# Editing a minibinder against MsrA

The target, peptide methionine sulfoxide reductase MsrA from Bacteroidota: MKTTILFLSFIFTLSSCSNAANDNPVSNGGSTDGLQTVRIDANQTDPAIQSNSIAYFASGCFWCVEAVFESVIGVGDVISGYSGGKASDAKYELVSAGRTNHAEAVAVHYDSTKIDYTTLLKVFFGSQDPTTLNQQGPDRGKQYRSSIFYRNAKEKDLSEQYVAELLKQGTFSKITTEIVPFEAFYAAEDYHQNYEHKNPDNGYVKAVSVPRLNKFKAKFPELLK

The starting 91-residue minibinder: SNLKKLRDEMIAHVEASGSMEDLRAAVLKLWRDPAYLFEKYGITEKEQKKVKKLLDKMLKKVQKALDEGKTSDEDYKAKLKEHKKMIREAM

Predicted complex (target, then binder):
């Protein structure tokens, strides 16, 4: 009589928020000139495509990060939200005060036949300064930290390899990005979605978000839709 | 509307800064929170326009100070006092 194989069905649980004890520097819009180019499937095309995969990142203000990823070939919908904290803290009022374990994060829907995870890492590191702790540009607090929320071993390994190569090349003197397991993502309030494009008159958008996007576009024109 | 409560929160927010760069960051943070803060305090559309004009003016003034290299503690304290006065007078 054959014993039943133990099935482990793990839904990522909330509360990797305990990573607050780790030193996870946040950066001001950084240099990305030494980023390794991993060959991407050059058949990637516009327009917005049906996503078959999701990646989760944080690198400061999610208005800025959403706009960056939405500009990239093979990326579909990008959702602004919260990750790294608990569900009850997933509210802008609480996260923006800097007293939760959440980062401002994005869920990046992408077509893995047109863009791979390594190219998303290029976008991620190429659109931020990953050298300072809990800071991005003018924004200070743990909610603005640089984080990769990996969903599996492949994403973890690719992220670690990418960081190691950046450090070896001397592109950054240090990298403070945390590489942690994905547990949960909570979509931010509706008015936060697509905010940079909807709100060109906002003072933060003009002073911070648009310049960050334009700097990314100038560096990586080959990645743009 | 509770424009007076919003005013007091904005003053407390800029007071929590500690440098000219932090003051700029505080003003930018208020620009990140406007929809939330306006809803929280029931701020009317006319009042919202006034607050946005104030935030624009505050941002321009602190940016000008930074562009001119005014980063001493004395420069910061003077700019902070100016910003608090602007908030009180506009709101």
């Amino acid at each position: 009589m054959k014993t039943t194989i133990l099935f482990l069905s793990f839904i990522f649980t909330l509360s990797s928020c305990s990573n607050a004890a780790n030193d996870n520097p946040v950066s001001n819009g950084g240099s990305t000139d030494g980023l390794q180019t991993v060959r991407i499937d050059a058949n990637q095309t516009d327009p917005a495509i049906q996503s078959n995969s999701i990646a989760y990142f944080a690198s400061g203000c999610f208005w800025c990060v959403e706009a960056v990823f939405e500009s990239v070939i093979g990326v579909g919908d990008v959702i602004s939200g919260y990750s790294g904290g608990k569900a009850s803290d997933a509210k802008y009022e609480l996260v923006s005060a800097g007293r939760t374990n959440h980062a401002e994060a994005v869920a990046v829907h992408y077509d893995s036949t047109k863009i791979d995870y390594t190219t998303l890492l290029k976008v991620f590191f190429g659109s931020q300064d990953p050298t300072t702790l809990n800071q991005q540009g003018p924004d200070r607090g743990k909610q603005y930290r640089s984080s990769i929320f990996y969903r599996n071993a492949k994403e973890k390994d690719l992220s670690e390899q990418y960081v190691a190569e950046l450090l070896k090349q001397g592109t950054f003197s240090k990298i403070t990005t945390e590489i942690v397991p994905f547990e949960a993502f909570y979509a931010a309030e509706d008015y936060h979605q697509n905010y940079e494009h909807k709100n060109p008159d906002n003072g933060y958008v003009k002073a911070v978000s648009v310049p960050r996007l334009n700097k990314f576009k100038a560096k990586f024109p080959e990645l743009l839709k | 509307s509770n424009l007076k409560k919003l005013r007091d929160e904005m003053i407390a927010h800029v007071e929590a800064s500690g440098s000219m760069e932090d003051l700029r960051a505080a003003v930018l943070k208020l620009w990140r929170d406007p929809a939330y803060l306006f809803e929280k305090y029931g701020i009317t559309e006319k009042e919202q326009k006034k607050v946005k004009k104030l935030l624009d003016k505050m941002l321009k003034k602190v940016q000008k100070a930074l562009d001119e290299g005014k980063t001493s503690d004395e420069d910061y304290k003077a700019k902070l006092k100016e910003h608090k006065k602007m908030i009180r007078e506009a709101m």

The site included the target's aromatic W63, Y92, Y191, Y195 and Y204, acidic E93 and E104, and loop residues C61, P138, R140 and N202. The binder approached it mainly through helix 2. All structures and binding outcomes here are computational predictions, not assay results.

## 1. R32N/Y36K

R32N/Y36K was predicted to leave the binder far less able to bind. Binder R32 had lain against target C61, W63 and Y204 and paired with E104, while binder Y36 had hydrogen-bonded to E93. No reliable pose emerged, perhaps because asparagine lacks arginine's reach and charge. The starting sequence remained the working design.

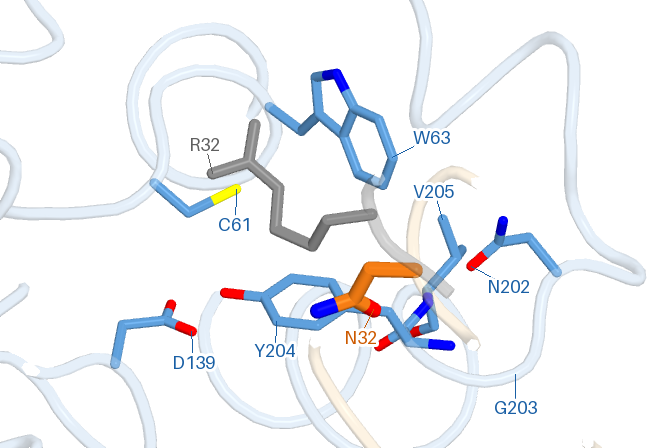
R32N overlaid on the earlier pose near target C61, W63 and Y204, with the old side chain gray, the new orange and target residues blue. These views use one predicted model apiece and draw its polar contacts as dashes; some don't hold up in repeat predictions, and the text doesn't count them.

## 2. P34Q/Y36E

Against the working design, P34Q/Y36E conferred improved predicted binding. Binder P34 had only grazed target N202, whereas glutamine hydrogen-bonded to Y195. Binder E36 traded tyrosine's hydrogen bond with target E93 for one with Y191, despite nearby negative charges. Either edit could have helped, and both were carried forward.

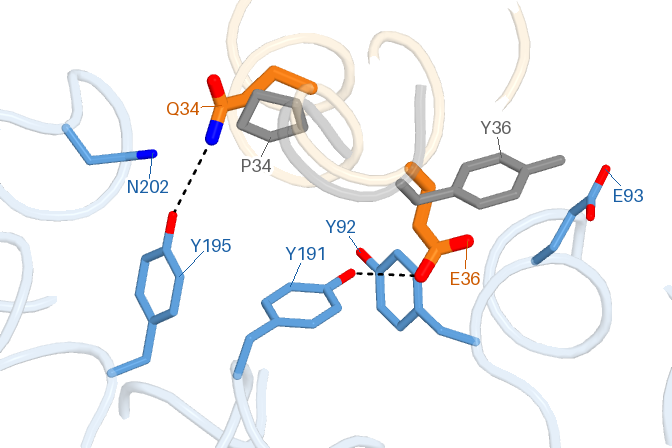
P34Q/Y36E with target Y92, E93, Y191, Y195 and N202.

## 3. L28M/E36Y

Swapping in L28M/E36Y gave a weaker predicted binder. Methionine kept leucine's contacts with target P138, Y204 and V208 and added A207. The restored tyrosine regained target E93 but gave up the Y191 hydrogen bond. Broader contact at position 28 evidently guaranteed nothing.

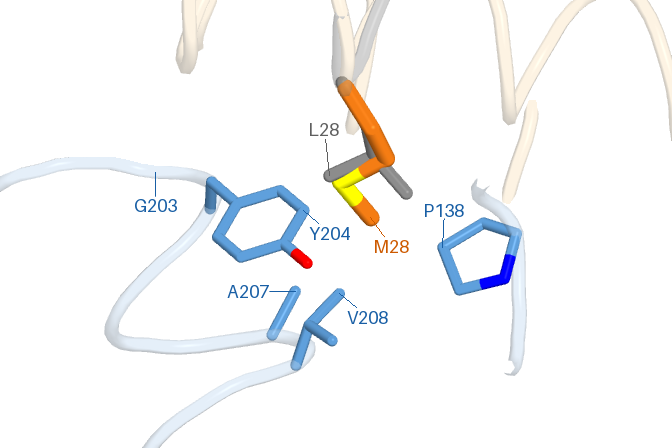
L28M with target P138, Y204, A207 and V208.

## 4. R32K/A35D

The R32K/A35D variant was expected to bind better. Lysine kept the salt bridge to target E104, and its hydrocarbon stretch met Y144 alongside C61, W63 and Y204. Aspartate retained alanine's contact with target Y191 and hydrogen-bonded to Y195, while binder Q34 and E36 lost their tyrosine hydrogen bonds. Credit could not be divided, and the pair joined the working design.

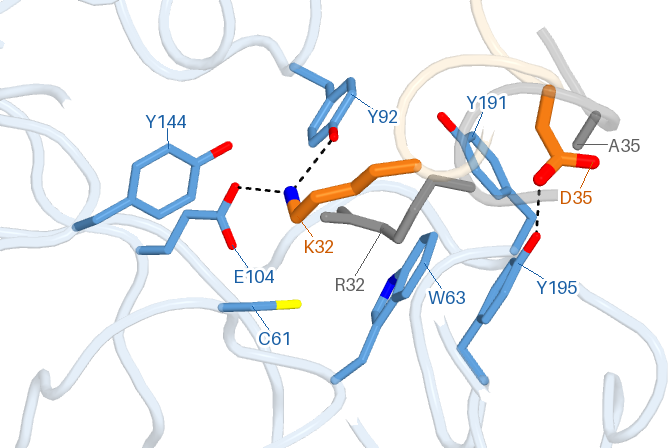
R32K/A35D with target W63, Y92, E104, Y144, Y191 and Y195.

## 5. Q34Y/L59V

Q34Y/L59V diminished predicted binding. Tyrosine turned a glancing contact with target N202 into a hydrogen bond, but the shorter valine, on helix 3, no longer reached target G203. That lost packing may have outweighed the gain.

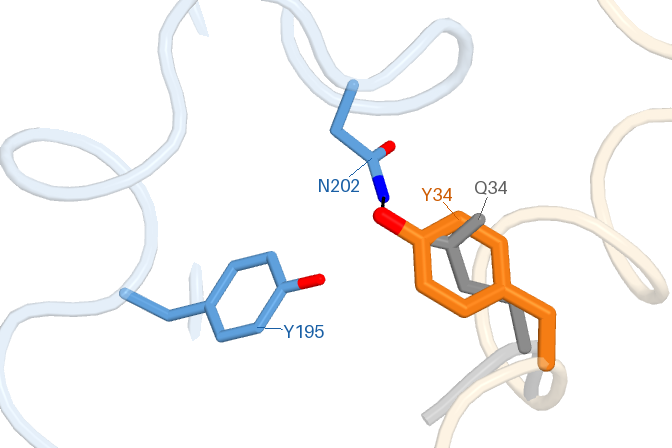
Q34Y with target Y195 and N202.

## 6. K29R/K40F

With K29R/K40F, the binder was modelled as weaker, and its pose moved. Arginine kept lysine's hydrogen bond to the target's S96 backbone and added one to R140. Phenylalanine gave up binder K40's salt bridge with target E93, a plausible cost, and instead met T3 and F7 near the target's N-terminus.

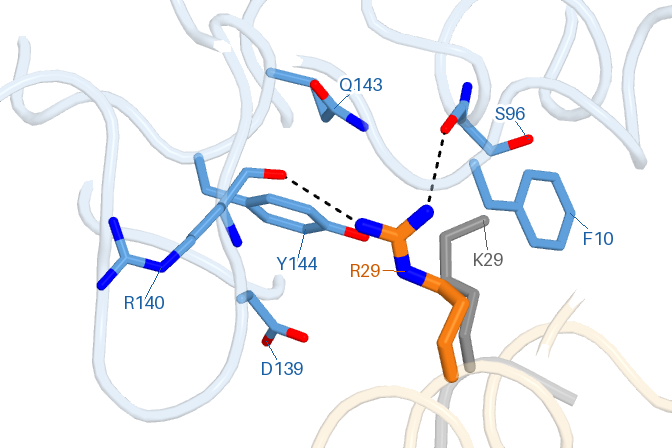
K29R with target F10, S96, R140 and Y144.

## 7. A16S/Q34N

A16S/Q34N was predicted to leave the binder about as able to bind. Position 16, on helix 1, had no lasting target contact, and asparagine, like glutamine, merely brushed target Y195 and N202. Neither edit was kept.

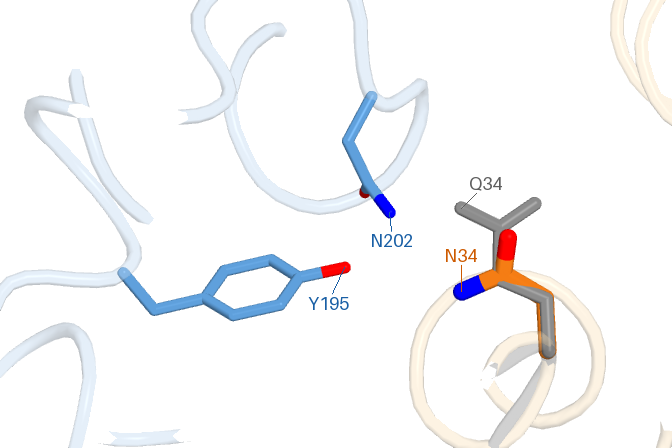
Q34N with target Y195 and N202.

## 8. E9D/D22E

Against the working design, E9D/D22E conferred little change in computed binding. Position 9 stayed clear of the target. Binder D22's salt bridge with target R140 faded to a light touch with glutamate, suggesting that this pairing was dispensable. The working design stood.

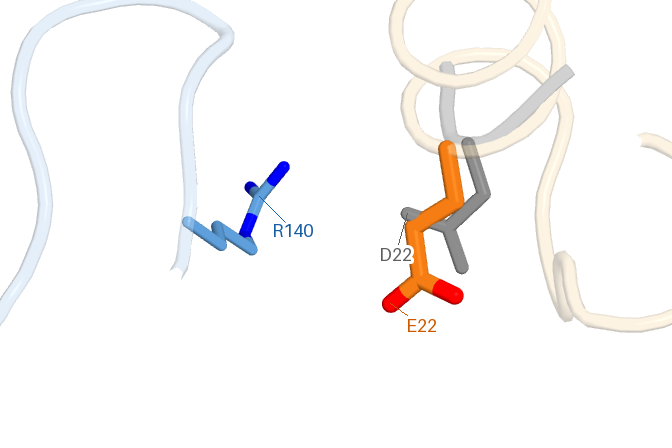
D22E with target R140.

## 9. D22E/K32H

Swapping in D22E/K32H gave a much weaker predicted binder with a displaced pose. Binder E22 paired with target R140, but histidine, shorter than lysine and mostly neutral, lost E104, Y144 and Y204. Since design 8 had tolerated D22E, K32H was the likelier cause.

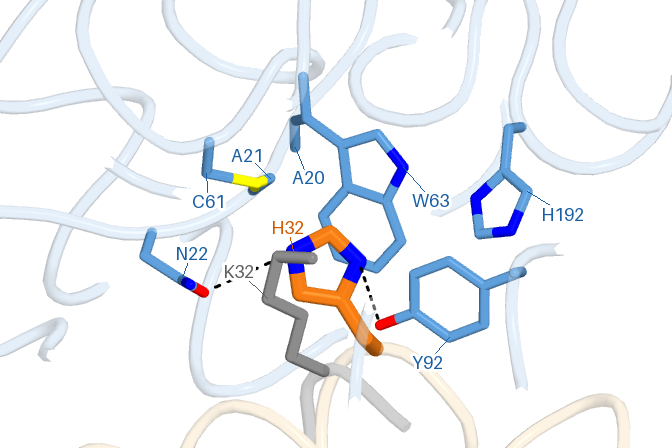
K32H with target C61, W63 and Y92.

## 10. L28N/K32G

The L28N/K32G variant was expected to bind far less well. No dependable pose was found. Polar asparagine replaced a leucine that had rested on target P138, Y204 and V208, and glycine removed the side chain reaching E104. Either loss could have been severe.

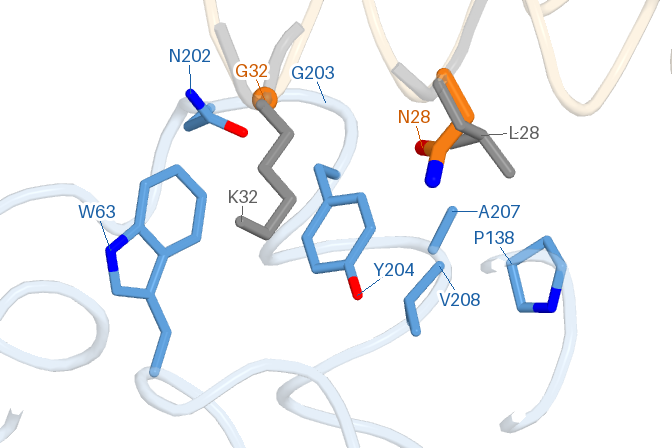
L28N/K32G overlaid on the earlier pose near target W63, P138, Y204 and V208.

## 11. K32G/D35E

K32G/D35E greatly diminished predicted binding, again leaving the pose uncertain. Glutamate lengthened the side chain that had bonded to target Y195. Glycine could supply neither lysine's packing nor its charge, and as the edit shared with design 10, it was the stronger suspect.

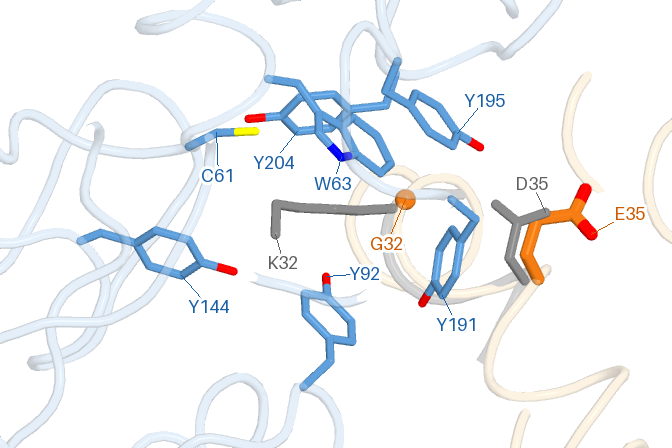
K32G/D35E overlaid on the earlier pose near target W63, Y92, Y191 and Y195.

## 12. L28Y/L59I

With L28Y/L59I, the binder was modelled as much weaker and sat in a different pose. Tyrosine kept target P138 and Y204 and hydrogen-bonded to D139, but lost V208. Isoleucine left target G203 for L14. The ring may have been too bulky for leucine's place.

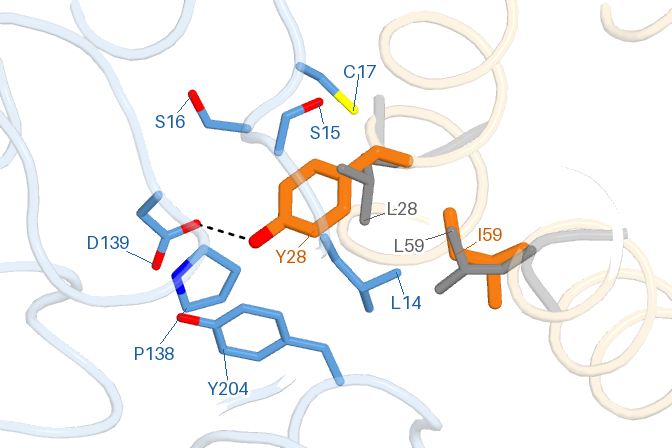
L28Y/L59I, with the old binder overlaid on the new pose, near target L14, P138, D139 and Y204.

## 13. A12V/D33P

A12V/D33P was predicted to leave the binder far less able to bind. Position 12 remained off the interface, but proline lost aspartate's hydrogen bond to target Y92. As the pose slid, binder K32 exchanged target E104 for D139. Proline, lacking a backbone NH, may have distorted the helix beside that lysine.

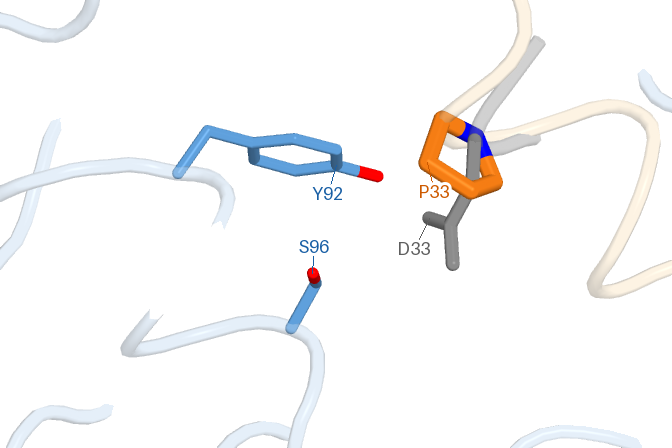
D33P with target Y92 and S96.

## 14. D33F/E36R

Against the working design, D33F/E36R conferred diminished predicted binding. Phenylalanine replaced the hydrogen bond to target Y92 with packing against Y92 and S96. Arginine removed the like-charge pairing with target E93 but formed no salt bridge there. The pose moved and binder K32 also lost its Y92 hydrogen bond, which may have contributed.

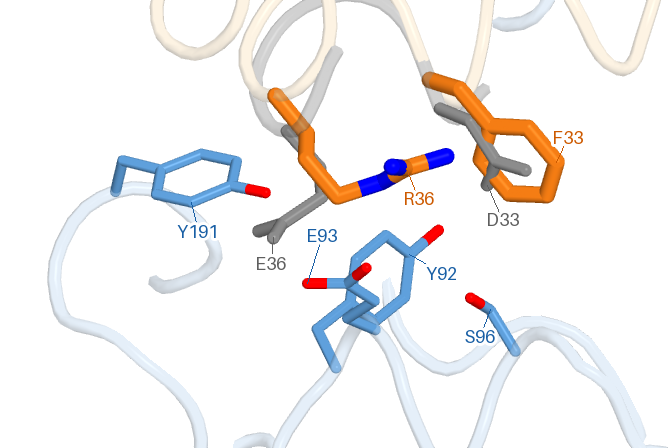
D33F/E36R with target Y92, E93, S96 and Y191.

## 15. D35P/I87Q

Swapping in D35P/I87Q gave a weaker predicted binder in another pose. Proline lay against target Y191 and Y195 without aspartate's hydrogen bond. On helix 4, isoleucine had made no lasting target contact, and glutamine only skimmed target L6.

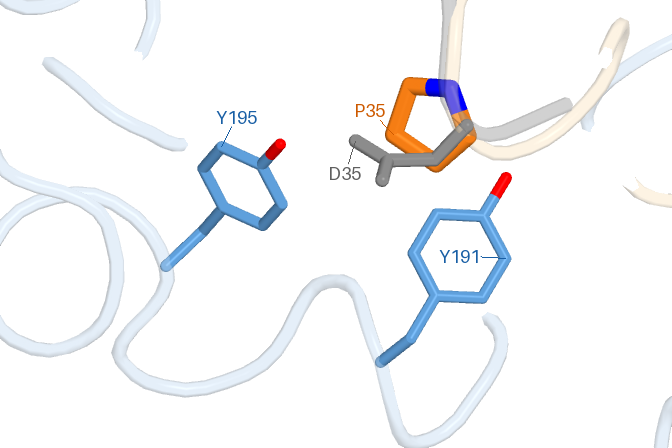
D35P, with the old binder overlaid on the new pose, near target Y191 and Y195.

## 16. D35P/K60E

The D35P/K60E variant was expected to bind about equally well and was not adopted. Proline again lost the hydrogen bond but nestled against target W63, Y191 and Y195, while position 60 stayed off the interface. Packing could apparently suffice at position 35, hinting that I87Q had caused design 15's decline.

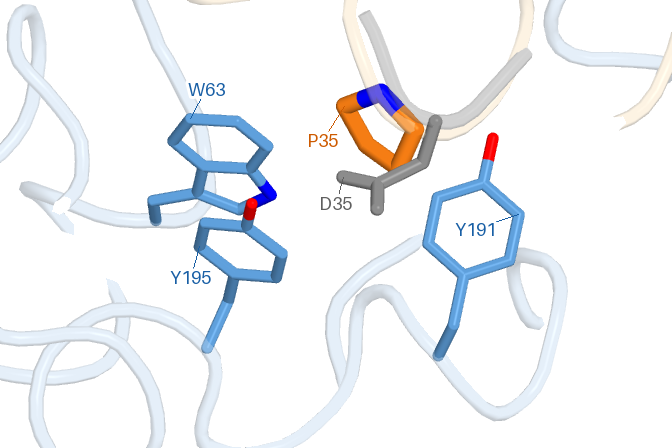
D35P with target W63, Y191 and Y195.

## 17. A16K/D56Q

A16K/D56Q sharply diminished predicted binding. Position 16 still had no stable target contact, and glutamine lost aspartate's faint contact with target K206. The pose drifted, separating binder A25 from target P138 and binder L28 from V208. The edited residues' own contacts did not explain so large a drop.

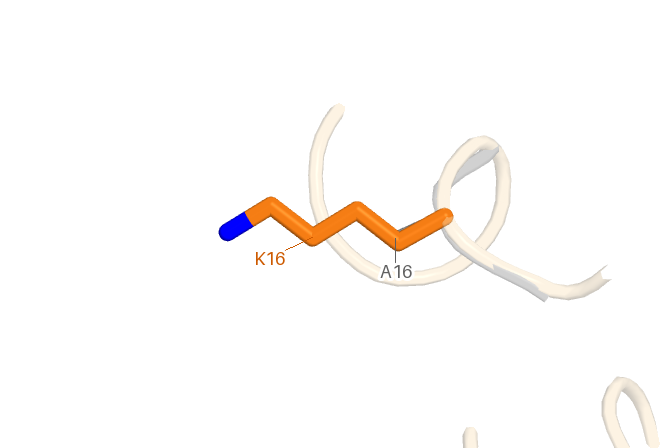
A16K, with the old binder overlaid on the new pose and no target residue near enough to draw.

## What the target wants

The best design overall was design 4, which carried R32K/P34Q/A35D/Y36E and was predicted to bind better than the start, with a confidently modelled interface.

Its sequence: SNLKKLRDEMIAHVEASGSMEDLRAAVLKLWKDQDELFEKYGITEKEQKKVKKLLDKMLKKVQKALDEGKTSDEDYKAKLKEHKKMIREAM

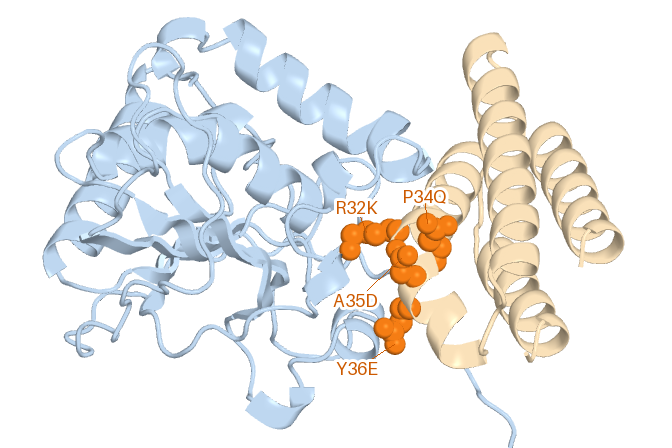
The final complex, with the target pale blue, the binder pale orange and side chains changed from the start as orange spheres.

The predictions favored a long, positive side chain at binder position 32, passing target C61, W63 and Y204 to reach E104. Lysine and arginine both served, whereas every design with asparagine, histidine or glycine there fared far worse. They also favored leucine at 28 against target P138, Y204 and V208, and at 59 against G203, although replacements always came with another edit. Binder A25 and W31, never varied, completed this packing.

Around that core, the favored binder residues were polar: K29 for the target's S96 backbone, D33 for Y92, D35 for Y195, E36 beside Y92 and K40 for E93. Conservative edits at 22 and 34 were tolerated, as was proline at 35 in one pairing. The predictions argued against shortening or neutralizing position 32, polar or aromatic residues at 28, proline or phenylalanine at 33, and assuming that edits away from the interface are harmless.